# Shaping a minibinder against the ATP synthase epsilon chain

The target is the epsilon chain of ATP synthase from a Deltaproteobacteria bacterium, or possibly one domain of it. Its binding site is mainly a face of beta strands, where hydrophobic side chains lie among acidic ones, bordered by loops and a helical region.

Target sequence: MKIEIVTPYQNIASDEAEEIYAVGPKGEFGVLPGHAHYVTPLAIGRLYYKKGGKRHAFVVEGGFLEVFEEKALVMADHVERAEELDAAKSRQELDKLEKQLGQGNLEAEQYEQLQRHRLKEQARLQAASEL

The starting minibinder has 94 residues: MKTVTVNGFTLTFTSDVEDDRLIPSVTVTYNGVPLDAEVVEDAEYYKYSDDDDKKLKKFKFFVRAVLPDGRVASFMLEVDGDKLKLLRLVIRDR

Predicted complex (target, then binder):
């Protein structure tokens, strides 16, 4: 099946995919060839596809996945390639965020913003591990 | 009611509030012809938009419509205050 990954400003990937995995509202899910027509929002998380025994991984934020006639379209606000990520930096940021979240002195909106950032750094570490 | 017109498409966004939740609805026409369209909410933006005046001002969502020739048009849209913006349009051949 074909996969296209785009943002408002860039074409991130156009490739052949054997399997696609992403994070939806209910957790991680997979798309295989022959899958019915399907549209879902994506949570902040790792997206990857398999091709020739290799995994091609990304971090997706603010996105949707649509599968129609053996073509998958990912449209997202922000997409990062695993190869461009700095795992050591993301580990440092995650440690800082977990400390801030553990202190318990945050307003609800501040807490939610830190949780979203934590999820993003977690996804970056997960995507970098696919290299 | 918010409307954007690009490349012959006119998209009209409306919303109702039910139990303090936004219920989005979109109609799509192409050169005046109504299309079958489906709205996919961005659950993360929707949750943050419902509880605060700031949150209600900006969110993104996805619309899928089928053209008369069977091609699929996929729209990434943003509500920003009183405006509806088209962020990305992809038309897929069959």

At the outset, binder V40, F62 and M76 cover a largely hydrophobic patch that includes target P8, V39, F64 and M75. Binder K60 forms a salt bridge with target D77, and binder R64 and R92 both pair with target E66.

Every structure and change in binding described here is a computed prediction, with no measurement behind it. Each trial makes substitutions in the template, meaning the best design so far, and is judged against it.

## The binder's long loop and strand 7

In trial 1, S to E at position 49 is expected to improve binding. Neither side chain at this loop position keeps a steady contact with the target. Elsewhere, binder K60 and M76 settle against target F64, while binder R64 loses its hydrogen bond to target H37. The benefit appears indirect, and the contacts do not show how it arises. E49 enters the template.

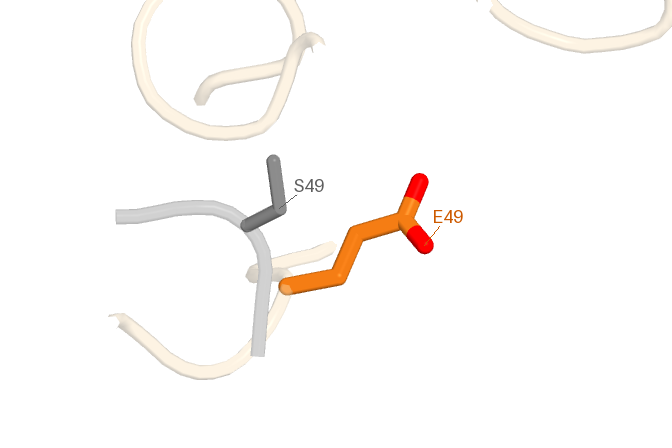
S to E at position 49, with the old side chain gray and the new one orange; target residues, blue in close-ups, are too distant to appear here. Dashes in these pictures mark polar contacts in a single prediction; the text follows the consensus of the predictions, so the two can differ.

Trial 2 combines V to A at position 90 with R to F at position 92, and the predicted effect on binding is a large reduction. Both sit on strand 7. Alanine still touches target L73, as valine does. Phenylalanine lies against target E66, F68 and L73 but cannot reproduce arginine's salt bridge to E66. Covering a carboxylate while removing its partner is a plausible cost, though the smaller residue at position 90 may contribute. Binder K60 and M76 also lose contact with target F64. The template stays.

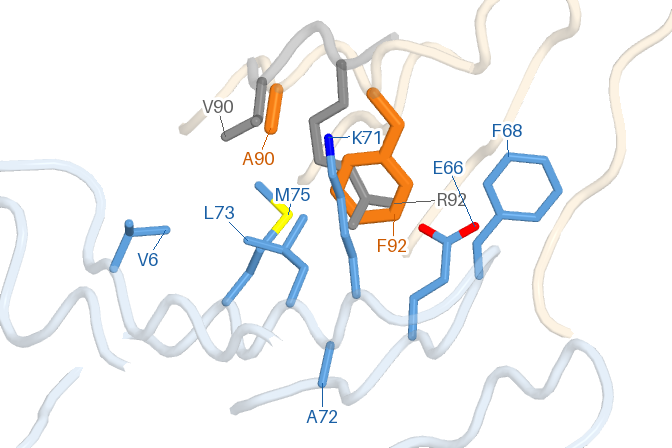
R to F at position 92 and V to A at position 90, near target E66, F68 and L73.

In trial 3, with A to G at position 43, the modelled interaction is weakened. This loop position has no lasting target contact before or after, although binder M76 comes away from target F64. Glycine may loosen the loop, but the contacts offer no direct explanation. Alanine remains.

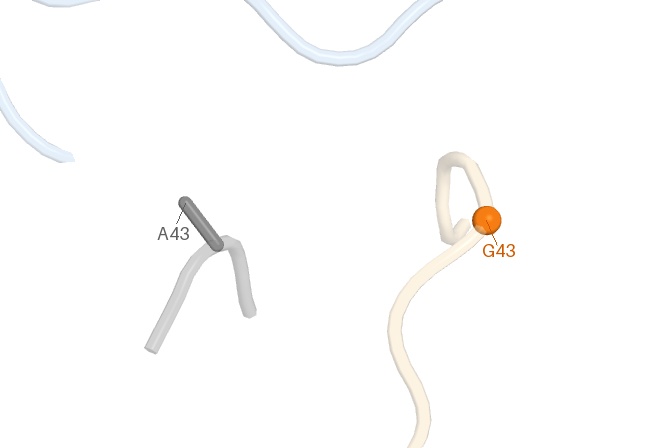
A to G at position 43, with the old binder laid onto the new pose and no target residue near enough to draw.

Trial 4 introduces R to F at position 88 and R to M at position 94, which are predicted to make the design bind much worse. On strand 7, binder R88 rests against target V6, P8 and M75 while hydrogen bonding to target N11 and the backbone of T7. Phenylalanine keeps the packing, but its side chain cannot make those bonds. At the binder's tip, methionine touches target F68, as arginine does in this template. Binder M76 and L87 both leave target P8. The missing hydrogen bonds are a likely cause, though the substitutions are not tested separately. Neither is kept.

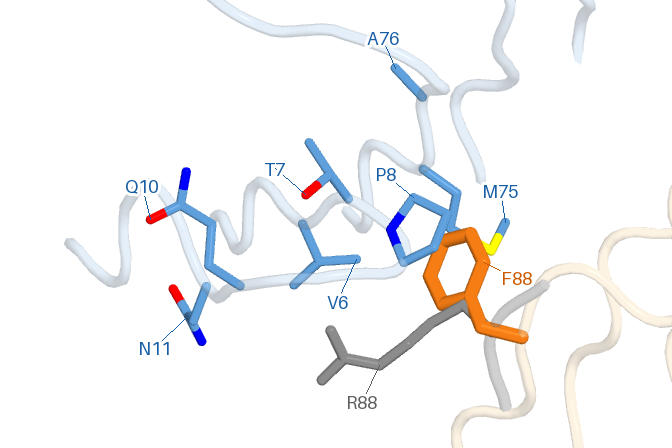
R to F at position 88, beside target V6, T7, P8, N11 and M75.

## The central strands, around target F64

Trial 5 brings together L to K at position 56, K to R at position 60 and V to D at position 72, a set that underperforms the template in predicted binding. Loop position 56 makes no steady contact either way. On strand 5, arginine preserves lysine's salt bridge to target D77 but loses its packing against target G62 and F64. On strand 6, aspartate gives up valine's contact with target F68 and puts a negative charge near target E66. Repulsion and poorer packing could both matter, and the set is dropped.

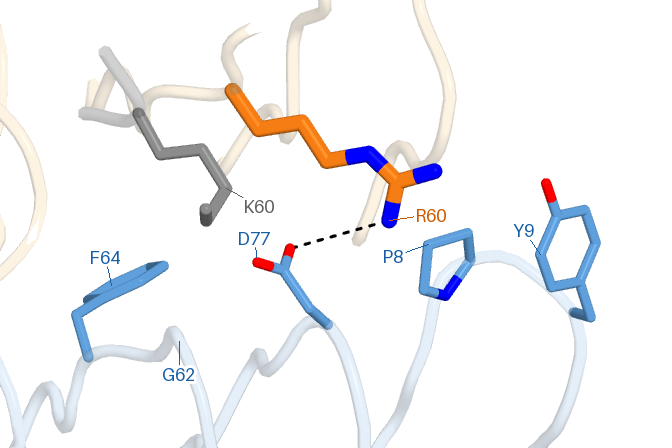
K to R at position 60, with target G62, F64 and D77.

In trial 6, given V to I at position 17, E to V at position 18 and M to F at position 76, predicted binding rises. The first two lie on strand 2, without steady target contacts. On strand 6, phenylalanine keeps methionine's contacts with target F64, M75 and A76, and trades target P8 for G63. A broad ring may suit the surface beside glycine, which has no side chain, although the gain belongs to the whole set. It comes despite binder R92 leaving target L73 and binder D93 losing its backbone hydrogen bond to target K71. All three substitutions are carried forward.

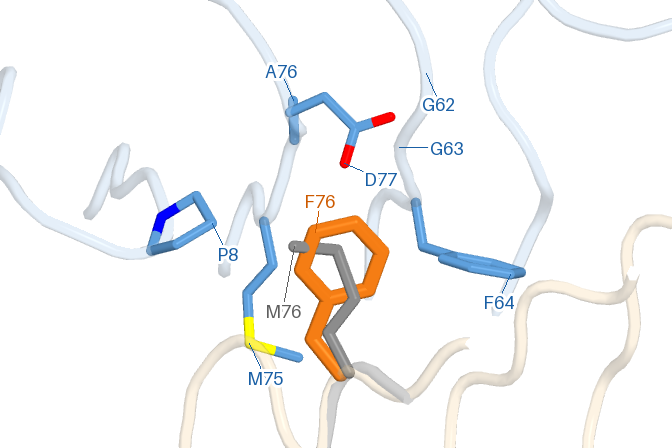
M to F at position 76, among target P8, G63, F64, M75 and A76.

In trial 7, E to I at position 41 and F to A at position 61 are expected to improve binding. Binder E41, on strand 4, only grazes target P41 and F64, and isoleucine has no steady contact. Position 61, on strand 5, just brushes target F64 with either side chain. These contacts do not explain the gain. Both substitutions join the template.

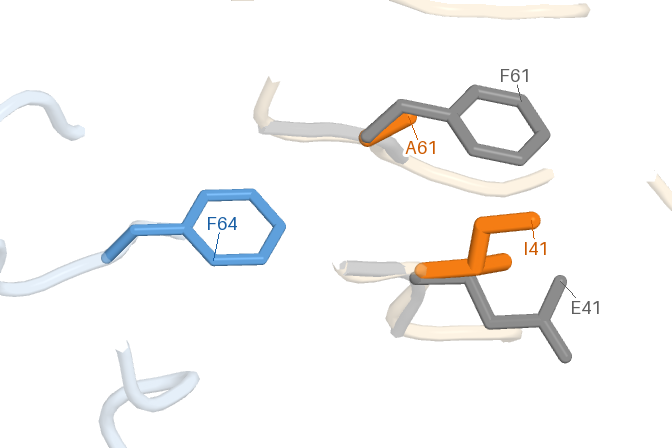
E to I at position 41 and F to A at position 61, with target F64.

Trial 8 makes V to T at position 40, F to A at position 62 and L to Y at position 87, and the computed effect is a large reduction in binding. Binder F62 spans target V39, F64, E66 and M75 from strand 5, whereas alanine reaches only F64. Threonine keeps valine's contacts except target P41, and tyrosine lies on target P8 as leucine does. Binder F76 also loses some packing, and binder R64 its salt bridge. Removing a central ring probably leaves the hydrophobic patch poorly covered, though that effect is not isolated. The template is unchanged.

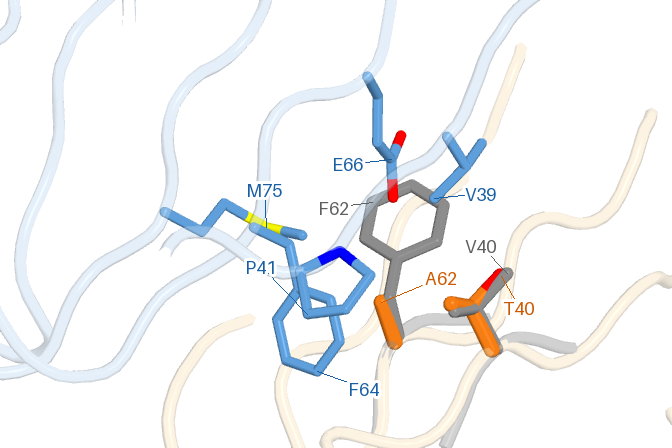
F to A at position 62 and V to T at position 40, facing target V39, P41, F64, E66 and M75.

## The target's acidic side chains

In trial 9, with K to H at position 60 and V to E at position 90, the modelled interaction is roughly preserved. Histidine gives up the salt bridge to target D77, but lies against target G62, F64 and D77 and hydrogen bonds to the G62 backbone, which may compensate. Glutamate maintains valine's contact with target L73, presumably through its carbon stem. With no clear gain, neither is adopted.

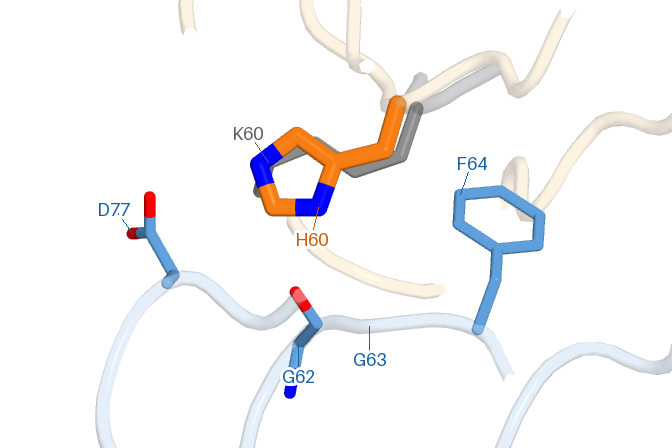
K to H at position 60, beside target G62, G63, F64 and D77.

Trial 10 pairs R to F at position 64 with R to I at position 94, and the design is predicted to bind much as before. The salt bridges from these arginines to target E66 and E69 disappear. The new phenylalanine on strand 5 meets target H37 and V39, while the terminal isoleucine meets target F68 and E69. Either the new packing offsets the loss or those bridges contribute little. The template keeps both arginines.

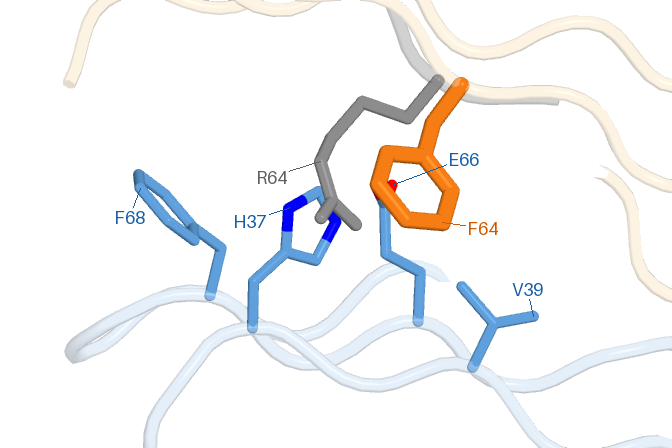
R to F at position 64, with target H37, V39, E66 and F68.

In trial 11, the set of E to D at position 38, D to E at position 42 and K to Q at position 60 about matches the template in predicted binding. On strand 4, position 38 loses a glancing contact with target V39, while position 42 stays against target P41 and F64. Glutamine still touches target F64 and replaces the salt bridge to target D77 with a hydrogen bond, suggesting that position 60 can do without a charge. Nothing is carried forward.

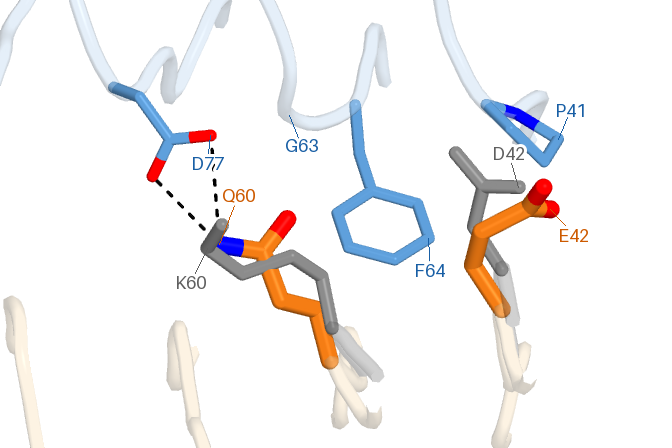
K to Q at position 60 and D to E at position 42, near target P41, F64 and D77.

## The surface beneath binder position 76

In trial 12, given E to G at position 44 and F to I at position 76, predicted binding drops sharply. In the current template, binder F76 covers target P8, G63, F64, M75, A76 and D77. The smaller, branched isoleucine reaches only target F64 and M75. Glycine removes the loop's faint contact with target R116. Reduced coverage is a likely cost, though a more flexible loop may add to it. Both substitutions are discarded.

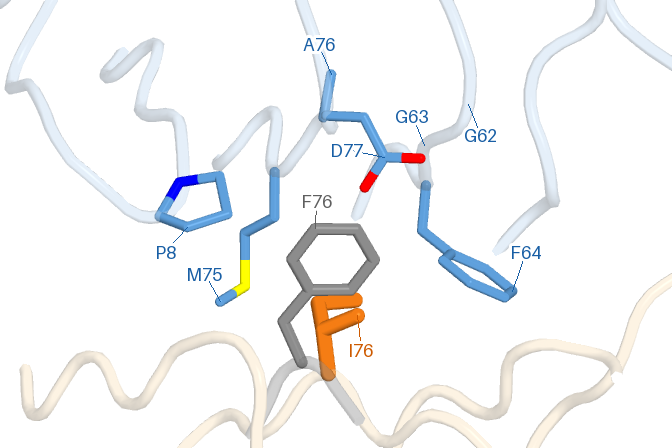
F to I at position 76, over target P8, G63, F64, M75, A76 and D77.

In trial 13, T to S at position 14, F to Y at position 76 and I to E at position 91 are expected to leave binding about as it is. Strand positions 14 and 91 have no steady target contacts in either form. Tyrosine retains the ring's packing except at target P8, and hydrogen bonds to target D77 and the G63 backbone. Those bonds may only repay the cost of taking a hydroxyl out of water. The template stands.

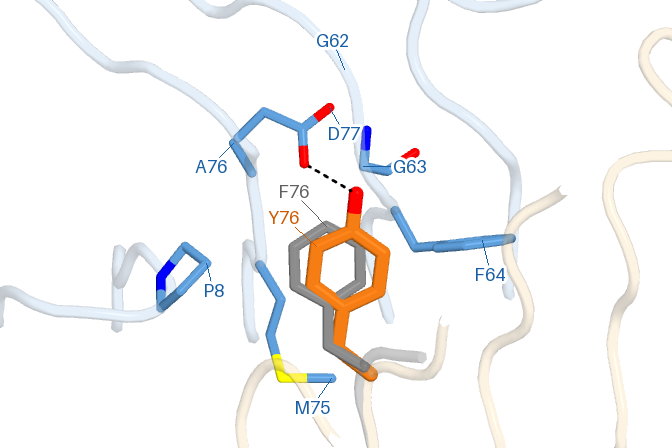
F to Y at position 76, with target G63, F64, M75 and D77.

## The binder's loops and the polar rim

Trial 14 combines E to L at position 44, K to G at position 60 and A to K at position 61, and the predicted effect on binding is a large reduction. In the template, binder K60 touches target F64 and pairs with target D77, while the other two positions only skim the target. The variant cannot be placed reliably on the target, so its contacts are unknown. Glycine removes a contacting side chain and often destabilizes strands, but that explanation is conjecture. The set is rejected.

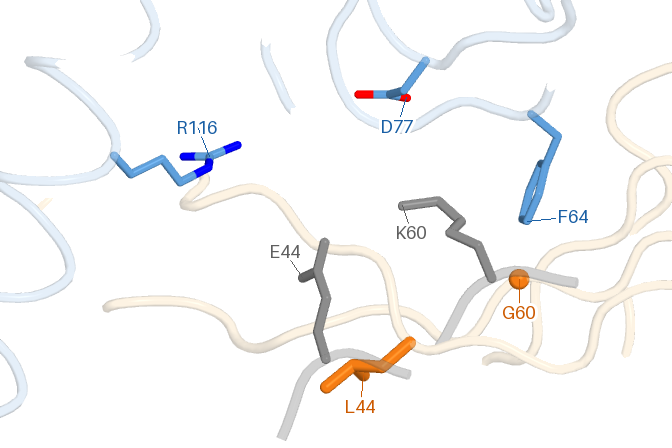
K to G at position 60 and E to L at position 44, with target F64, D77 and R116.

In trial 15, with L to V at position 35, the computed interaction is essentially preserved. Neither residue in this loop steadily engages the target, which fits a neutral result. Leucine stays.

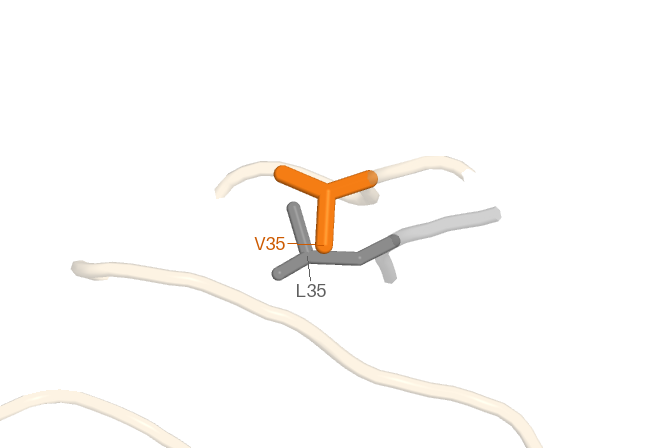
L to V at position 35, with no target residue close enough to show.

Trial 16 introduces E to V at position 38 and K to N at position 60, which are predicted to make the design bind better. Valine drops glutamate's marginal contact with target V39. Asparagine stays against target F64 and exchanges lysine's salt bridge for hydrogen bonds to target D77 and the G62 backbone. Binder Y45 now lies against target E61 and G62 and hydrogen bonds to E61, while binder V40 and F76 lose a little packing. The short amide may fit this rim well and leave room for the loop, but neither substitution is tested alone. Both enter the template.

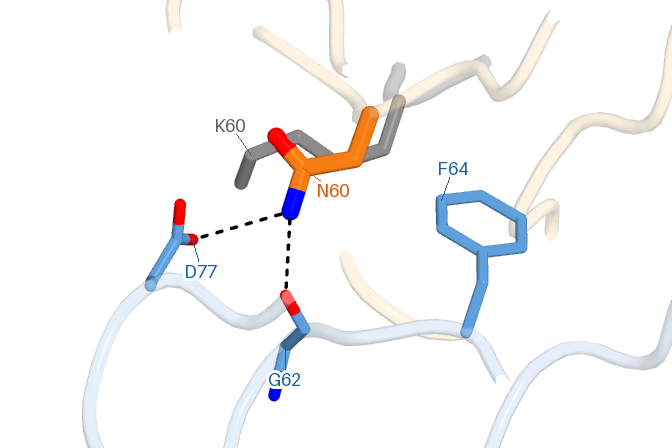
K to N at position 60, beside target G62, F64 and D77.

In trial 17, K to L at position 47 with R to K at position 92 underperforms the template in predicted binding. Leucine loses the salt bridge from the binder's loop to target D77. At position 92, lysine keeps the bridge to target E66 but lacks arginine's packing against target L73. Binder Y45 also lets go of target E61 and R116. A less firmly anchored loop and thinner packing may both contribute. Neither substitution is kept.

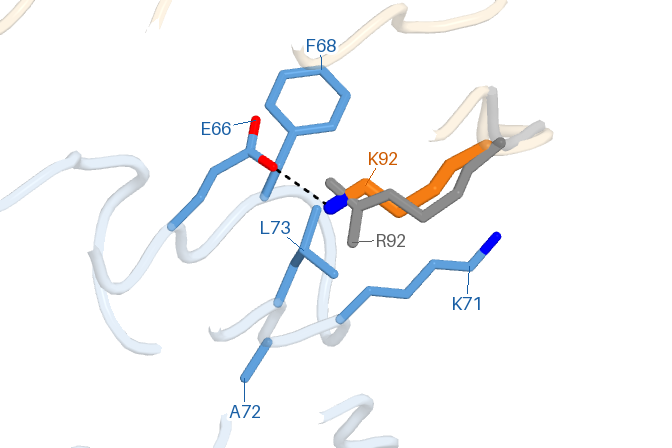
R to K at position 92, near target E66, F68 and L73.

## The interface as a whole

The best design comes from trial 16 and also carries the substitutions of trials 1, 6 and 7. It is predicted to bind far better than the starting design.

Final sequence: MKTVTVNGFTLTFTSDIVDDRLIPSVTVTYNGVPLDAVVVIDAEYYKYEDDDDKKLKKFNAFVRAVLPDGRVASFFLEVDGDKLKLLRLVIRDR

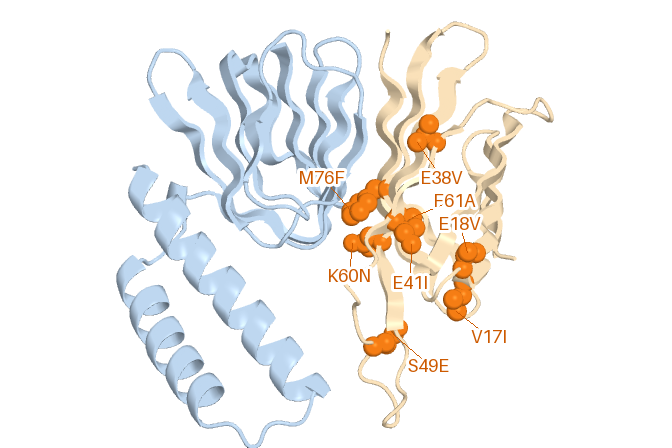
The final complex, with the target pale blue, the binder pale orange and the side chains that differ from the start as orange spheres.

The predictions favor aromatic rings at binder positions 62 and 76 to cover target F64 and M75, with tyrosine tolerated at 76. Around them, they favor residues that combine packing with polar bonds: binder R88 against the target segment from V6 to N11, and binder R92 at target E66 and L73. Position 60 accepts several polar side chains that touch both target F64 and D77. The best design has asparagine there, with binder Y45 and K47 holding the loop to target E61 and D77. The salt bridges from binder positions 64 and 94 appear replaceable.

The predictions discourage shrinking the central rings, swapping binder R88 or R92 for phenylalanine, placing an acid at position 72, removing the charge at 47, or introducing glycine at 43, 44 or 60. Most of these preferences are inferred from grouped substitutions. Some predicted gains involve residues with little or no target contact, so positions just outside the interface deserve attention too.